The target is the PAS fold-3 domain-containing protein from Alishewanella, shown here as what may be one domain of it, and the binder is a nanobody; each chain is numbered sequentially.

Target sequence: MLEKYSQLTPGAFFILERDKVGDYRLPSASESIYRITGYSAKTLKRKPHLFFVNVHPDDILQLQQQIQLSGRELQQLYVKCRFLHAAGHWVWLSIKAAPQYLNSGVRWCGFTYVVNPQA

Starting nanobody, the initial parent: QVQLVESGGGLVQPGGSLRLSCVDSRSLLIFSNPNWYRQAPGKERELVAALKSDGTTTYADSVKGRFTISRDNAKNTVYLQMRDLKPEDTAVYYCNLRYLFGGLDDPWGQGTQVTVSS

Predicted starting complex, target first:
Amino acid sequence: MLEKYSQLTPGAFFILERDKVGDYRLPSASESIYRITGYSAKTLKRKPHLFFVNVHPDDILQLQQQIQLSGRELQQLYVKCRFLHAAGHWVWLSIKAAPQYLNSGVRWCGFTYVVNPQA
Amino acid sequence: QVQLVESGGGLVQPGGSLRLSCVDSRSLLIFSNPNWYRQAPGKERELVAALKSDGTTTYADSVKGRFTISRDNAKNTVYLQMRDLKPEDTAVYYCNLRYLFGGLDDPWGQGTQVTVSS
């Protein structure tokens, strides 16, 4: 019972990284990422493309542009996009993240949660 | 099944021009470094042109000044503009994307034939 309620948290923390040659990885996320996306943190660490390939085709260009701007200017990332849950249905995600430079590239420490499209 | 589809090859006279196209059905071009390779009969496949995410381009010495790689991310399409074609440019041309993710295989197209005949 307690474990079920803790798994109902509205959002998930994540780390996104981009190295100096431009490669992305997702080294960690909170366990609630599984409810939100249908992919476990372990799966997304092994196959980070699953997050990006499942973004709606009409939203992927805006997401990419916002990540590039955020990493270039060290501006907070804030974007809403549709994500195809592994169960086969669309969810709206709000994605917020703070960038920082590392010697190895850029790291985003962020939070994502399901939203109502009218919010 | 996700595949790259090349087009625009054909027969052309020396000094002519062709534009090759490569369409990414996965719609992940904006997270990739596209490349064009070619393979002439009896030779190994060689890199012809590369486009990095920072906009930097690289060309084989034999094609510099004659070939231009470009992309249209909205159309998920990579181009190779070939000008001043020579018989030694005769080959099968292959599109390849290096995806900017761990754990994803980089796709190749099936190739398009370019023949430059005198």

All structures and binding outcomes below are computed, not measured, and any of them may prove mistaken.

The first variant carries three replacements in CDR3 of the nanobody: L100→D, G102→E and L104→Q. It is predicted to bind far more weakly than the parent, which is retained. In the parent, L100 lies against G22 and D23 on a target strand and shares a backbone-to-backbone hydrogen bond with Y24, G102 makes only slight contact with the target, and L104 rests on helix residue H49. The model finds no reliable placement for the variant, so its contacts cannot be compared. One likely problem is charge: L100→D brings a negative side chain to a spot beside the target's own negative D23. The three effects cannot be separated.

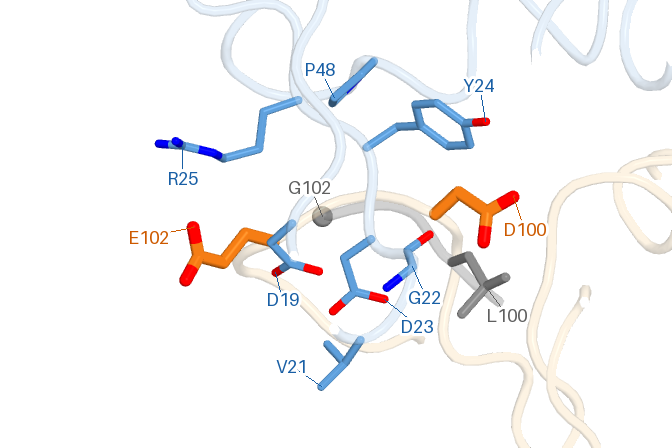
Close-up of L100→D and G102→E, with the old side chains in gray, the new ones in orange and target residues, including G22, D23 and Y24, in blue. Only one of the repeated predictions is pictured each time, with dashes for its possible hydrogen bonds; only those that persist from model to model count as bonds in the text.

The next variant combines L28→I in CDR1 with F101→W and G103→S in CDR3. Predicted binding is much weaker, and the parent stays in place. There, L28 sits against the target's V53, while F101 fills a space bordered by Y24, H49 and F52, where strand and helix residues come together. G103 only grazes R46 and H49. Again the computed structure is too uncertain to show what replaces these contacts. Tryptophan keeps the aromatic character of phenylalanine but is larger, so it may not fit the same space; the replacements at 28 and 103 could also contribute.

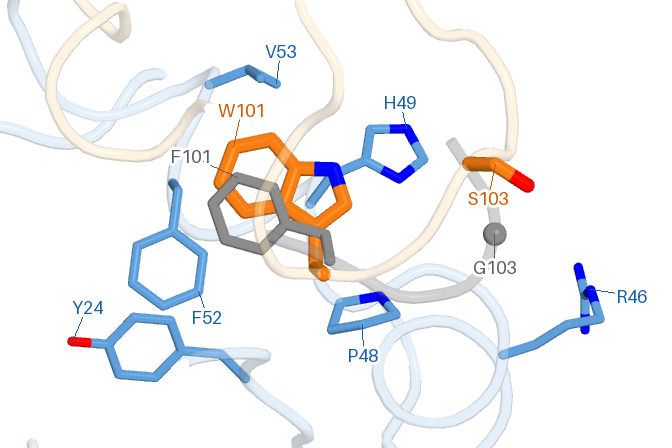
Close-up of F101→W and G103→S, with target residues including Y24, H49 and F52.

I30→D and F31→M in CDR1 are then tried together with F101→M in CDR3. This combination is computed to be highly unfavorable, and the parent is unchanged. I30 packs against I60, L61 and Q64 on the target's helical side, and its neighbor F31 reaches Y24, F52, I60 and Q64. No dependable pose emerges for the variant. The most probable fault is I30→D, which would set a charged group against the greasy side chains of I60 and L61. The two methionines also remove aromatic rings, but their share of the loss is unknown.

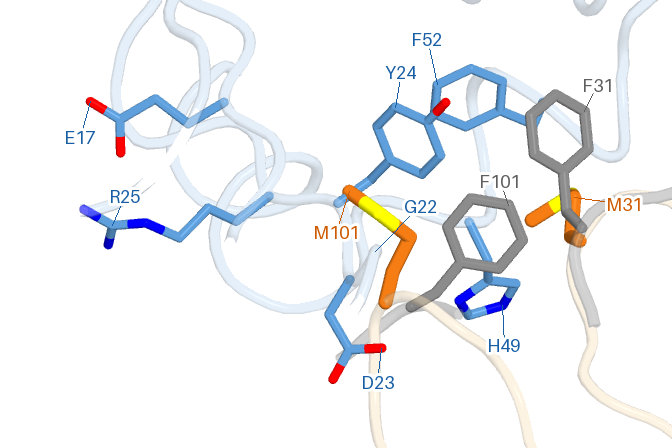
Close-up of F101→M and F31→M, with the variant laid onto the earlier design's pose and target residues including Y24, H49 and F52.

Another three-part variant has F31→M in CDR1, S53→T in CDR2 and L104→I in CDR3. It is predicted to bind more weakly than the parent, which is kept. This time the interface can be read. M31 still touches the target's Y24, F52 and Q64 but no longer I60, and F101, itself unaltered, loses Y24. T53 makes a marginal contact with Q68 where S53 had one with V21, and I104 stays on H49. L100 gains packing on Y24, and G102 gains a backbone-to-backbone hydrogen bond with H49. Those gains evidently do not compensate, perhaps because methionine lacks the aromatic ring of F31.

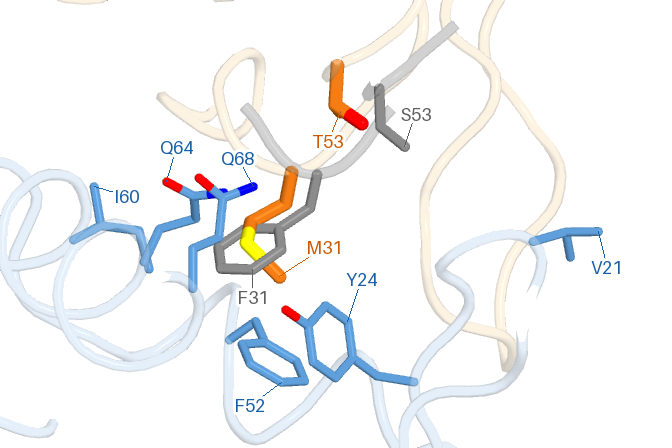
Close-up of F31→M and S53→T, with target residues including Y24, F52, I60, Q64 and Q68.

I30→S, F101→Q and L104→K come next, one in CDR1 and two in CDR3. Predicted binding drops sharply, and the parent is not replaced. All three parent side chains are nonpolar: I30 against I60, L61 and Q64, F101 among Y24, H49 and F52, and L104 on H49. The model cannot place the variant with confidence, so the fate of each contact is unknown. A plausible reading is that polar or charged side chains are poor substitutes where the target offers mostly nonpolar and aromatic surface. Which of the three does most harm remains open.

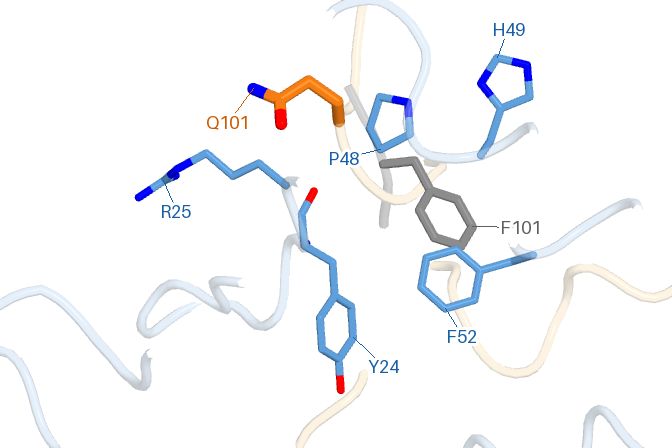
Close-up of F101→Q, with target residues including Y24, H49 and F52.

The variant with I30→F, F31→L and G102→Y is computed to be unfavorable relative to the parent, which carries on. F30 keeps I60 and Q64, gives up L61, and gains F52 as well as a hydrogen bond from its backbone to Q64. L31 keeps Y24 and F52 but loses I60 and Q64. In CDR3, Y102 acquires a hydrogen bond to D19, packing on D19, D23 and R25, and a backbone-to-backbone hydrogen bond with Y24, where G102 had only slight contacts. The new CDR3 contacts therefore do not prevent a weaker prediction; the smaller, nonaromatic side chain at 31 may be part of the reason.

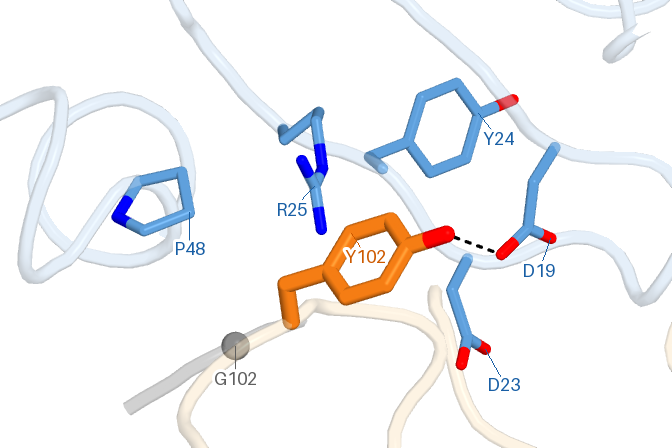
Close-up of G102→Y, with target residues D19, D23, Y24, R25 and P48.

R98→H is a single replacement in CDR3, so its effect can be read directly. The variant is predicted to bind more weakly, and R98 remains in the parent. R98 forms a salt bridge with D23 on the target strand; H98 has a hydrogen bond to the same residue instead. F101 also picks up packing on P48, which does not rescue the prediction. Arginine carries a full positive charge, whereas histidine is often neutral, so a weaker attraction to the negative D23 is the likely cause.

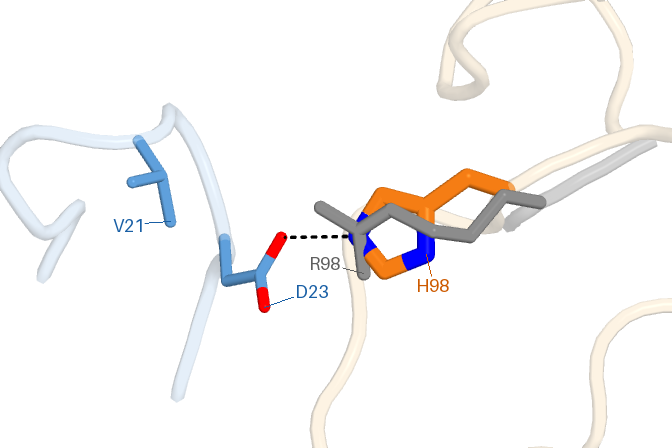
Close-up of R98→H, with target residues V21 and D23.

With F31→L alone, in CDR1, predicted binding is weaker than the parent's, and F31 stays. L31 still packs on F52 and I60 but no longer on Y24 or Q64. The effect also reaches CDR3, where F101 loses its contact with F52. Leucine is nonpolar like phenylalanine, so polarity is not the issue; its smaller size and missing ring probably explain why it covers less of the target. This isolated result also makes F31→L a plausible contributor to the weaker prediction seen when it was paired with I30→F and G102→Y.

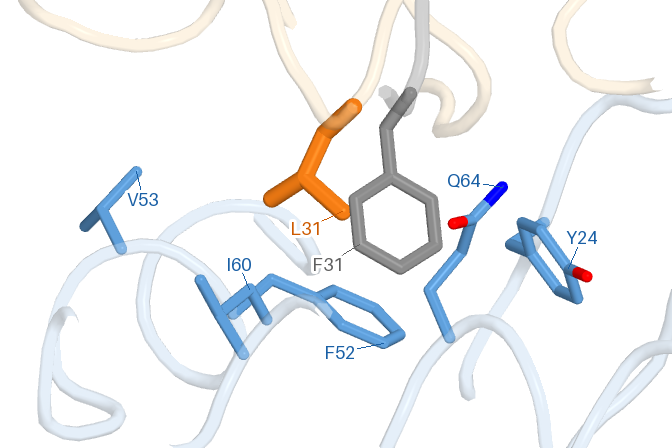
Close-up of F31→L, with target residues Y24, F52, V53, I60 and Q64.

L100→I, another lone replacement in CDR3, is computed to be unfavorable, and the parent keeps L100. That leucine packs on G22 and D23 and takes part in the backbone-to-backbone hydrogen bond with Y24. For I100 the model gives no trustworthy pose, so whether these contacts survive cannot be said. Leucine and isoleucine are equally nonpolar and have the same number of atoms, so neither polarity nor bulk accounts for the result. The different branching could matter, but the available contacts do not show how.

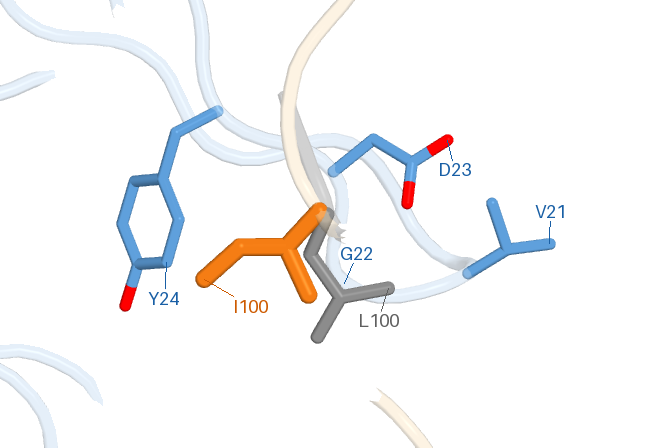
Close-up of L100→I, with target residues V21, G22, D23 and Y24.

F31→I in CDR1 is next combined with L100→N and L104→Y in CDR3. The variant is predicted to bind far more weakly, leaving the parent as it was. The replaced residues serve three areas: F31 spans Y24, F52, I60 and Q64, L100 adjoins G22 and D23, and L104 meets H49. Their replacements have no confidently modelled contacts. F31→I takes away an aromatic ring, as F31→L did when tested alone, and this may account for some of the drop. The contributions of N100 and Y104 cannot be judged from this combination.

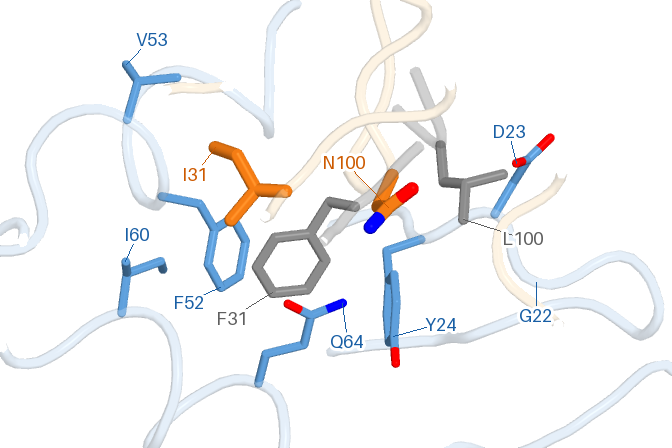
Close-up of F31→I and L100→N, with target residues including G22, D23, Y24, F52, I60 and Q64.

G102→Y, now on its own, is computed to be favorable, and Y102 is carried forward in a new parent. Where G102 barely met the target, Y102 forms a hydrogen bond to D19, packs on D23 and R25, and joins Y24 through a backbone-to-backbone hydrogen bond. L28 also gains packing on H49 and F52, and F101 gains P48. Glycine has no side chain to offer, so the likely benefit is that tyrosine supplies both a polar hydroxyl group and a broad ring at this polar strand edge. In the earlier combination with I30→F and F31→L, the same replacement was not enough to give a stronger prediction.

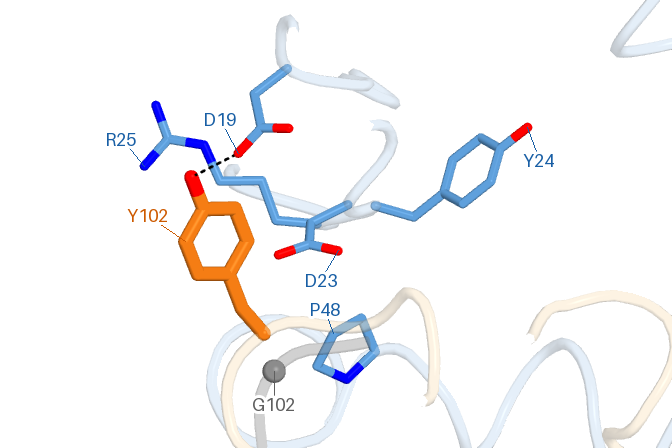
Close-up of G102→Y, with target residues D19, D23, Y24, R25 and P48.

On this parent, L104→V in CDR3 leaves predicted binding essentially unchanged, and the variant is not carried forward. L104 packs on the target's H49, and V104 does the same. Valine is slightly smaller but equally nonpolar, which is probably why the exchange is tolerated. The contact with H49 seems to need no more than a modest nonpolar side chain.

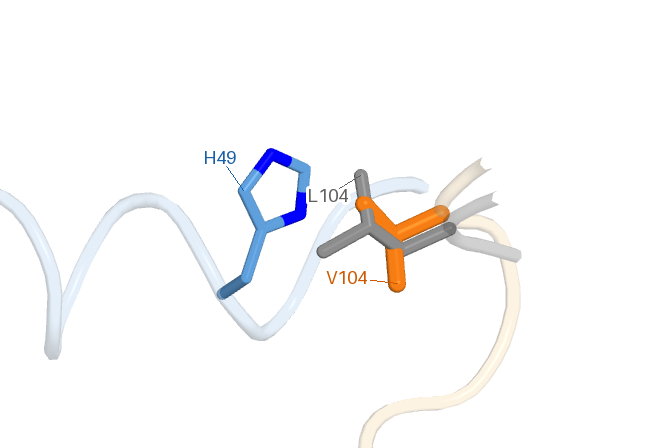
Close-up of L104→V, with target residue H49.

The same L104→V then appears with I30→V in CDR1 and L100→N in CDR3. Together they are predicted to bind more tightly than the parent, and all three are carried forward. The contacts themselves do not explain the gain. V30 keeps Q64 but loses L61, N100 keeps the backbone-to-backbone hydrogen bond with Y24 but gives up packing on G22, and V104 remains on H49. Since L104→V alone made no real difference, the improvement probably depends on I30→V, L100→N or the combination. At position 100, the retained bond belongs to the backbone, which may be why a polar side chain is acceptable there.

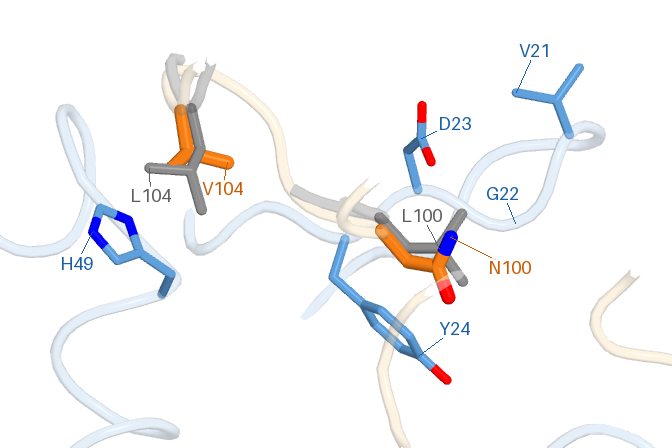
Close-up of L100→N and L104→V, with target residues V21, G22, D23, Y24 and H49.

R26→E and P34→L, both in CDR1, are joined by R98→H in CDR3. Predicted binding is stronger, and the three replacements enter the parent. R26 had packed on V53, which E26 barely reaches; neither P34 nor L34 has a steady target contact. H98 exchanges the salt bridge with D23 for a hydrogen bond and packing on that residue. Elsewhere, V30 gains L61 and the backbone of S53 gains a hydrogen bond to Q64. R98→H was unfavorable alone in the starting design, so it cannot be credited here; the benefit may come from its partners or from the altered surroundings.

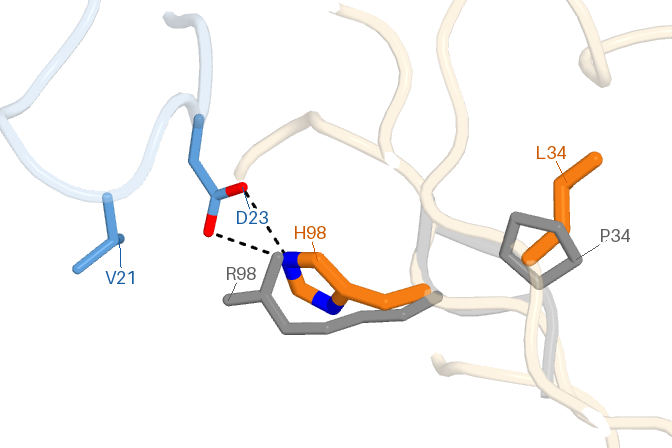
Close-up of R98→H and P34→L, with target residues V21 and D23.

V30→I, H98→R and N100→V are tested together, the first in CDR1 and the others in CDR3. The variant is computed to be far less favorable, and the parent keeps V30, H98 and N100. Most direct contacts look sound: I30 still meets I60, L61 and Q64, R98 regains the salt bridge with D23, and V100 keeps its backbone bond with Y24 while adding packing on it. The visible losses lie elsewhere, in the contact of F31 with I67 and the hydrogen bond from the backbone of S53 to Q64. These seem too small to explain so large a drop, and no one replacement can be blamed.

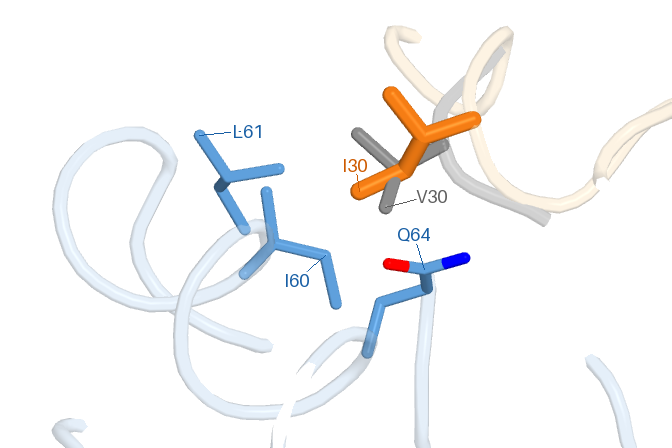
Close-up of V30→I, with target residues I60, L61 and Q64.

V30→Q changes one CDR1 residue. It is predicted to bind more weakly, and V30 is retained. The valine packs on I60, L61 and Q64, whereas Q30 keeps only Q64. The hydrogen bond between the backbone of S53 and Q64 also disappears. A polar glutamine is probably a poor match for the nonpolar I60 and L61, even though it can still lie beside Q64.

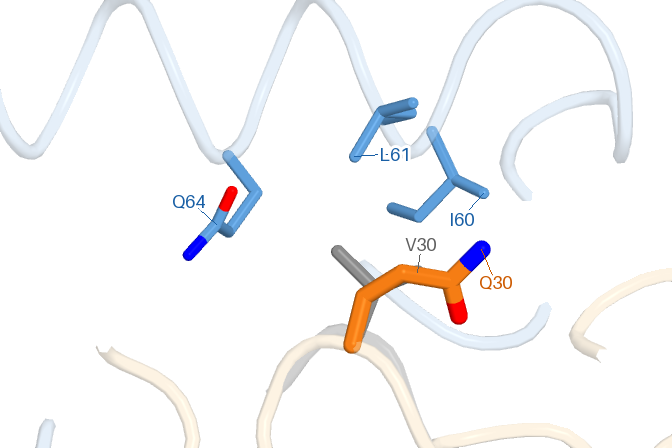
Close-up of V30→Q, with target residues I60, L61 and Q64.

The overall best design is therefore the parent that includes R26→E, I30→V, P34→L, R98→H, L100→N, G102→Y and L104→V. It is predicted to bind far more tightly than the starting nanobody, with a confidently modelled interface.

Final nanobody: QVQLVESGGGLVQPGGSLRLSCVDSESLLVFSNLNWYRQAPGKERELVAALKSDGTTTYADSVKGRFTISRDNAKNTVYLQMRDLKPEDTAVYYCNLHYNFYGVDDPWGQGTQVTVSS

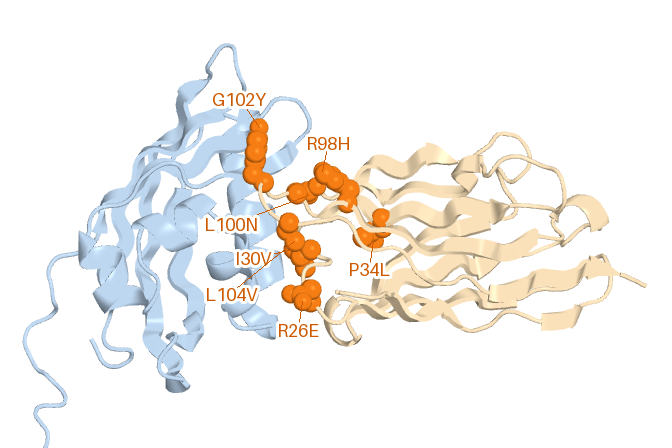
The whole final complex, with the target in pale blue, the binder in pale orange and the side chains that differ from the start as orange spheres.

For this target, the predictions favor a binder that covers the nonpolar helical surface with CDR1 and uses CDR3 to bridge H49 and the polar strand around D19 to R25. Position 30 favors a compact nonpolar side chain, with valine in the best design; glutamine is unfavorable alone, and aspartate and serine appear only in much weaker combinations. Position 31 favors phenylalanine, since leucine alone weakens the prediction and methionine and isoleucine occur only in weaker variants. F101 is best kept among Y24, P48, H49 and F52, although its replacements were never tested separately.

Tyrosine at 102 has the clearest support, reaching D19, D23, Y24 and R25. Position 104 accepts leucine or valine against H49. Position 100 depends on context: asparagine belongs to one stronger and one much weaker combination, while isoleucine alone is unfavorable. Position 98 should engage D23, but the choice between arginine and histidine also depends on the surrounding sequence. L28 remains a useful nonpolar contact, and S53 contributes through its backbone. The roles of E26 and L34 are unresolved. The main things to avoid are polar or charged side chains facing I60 and L61, loss of the ring at 31, and added negative charge beside D23, though this last caution rests on a combined variant.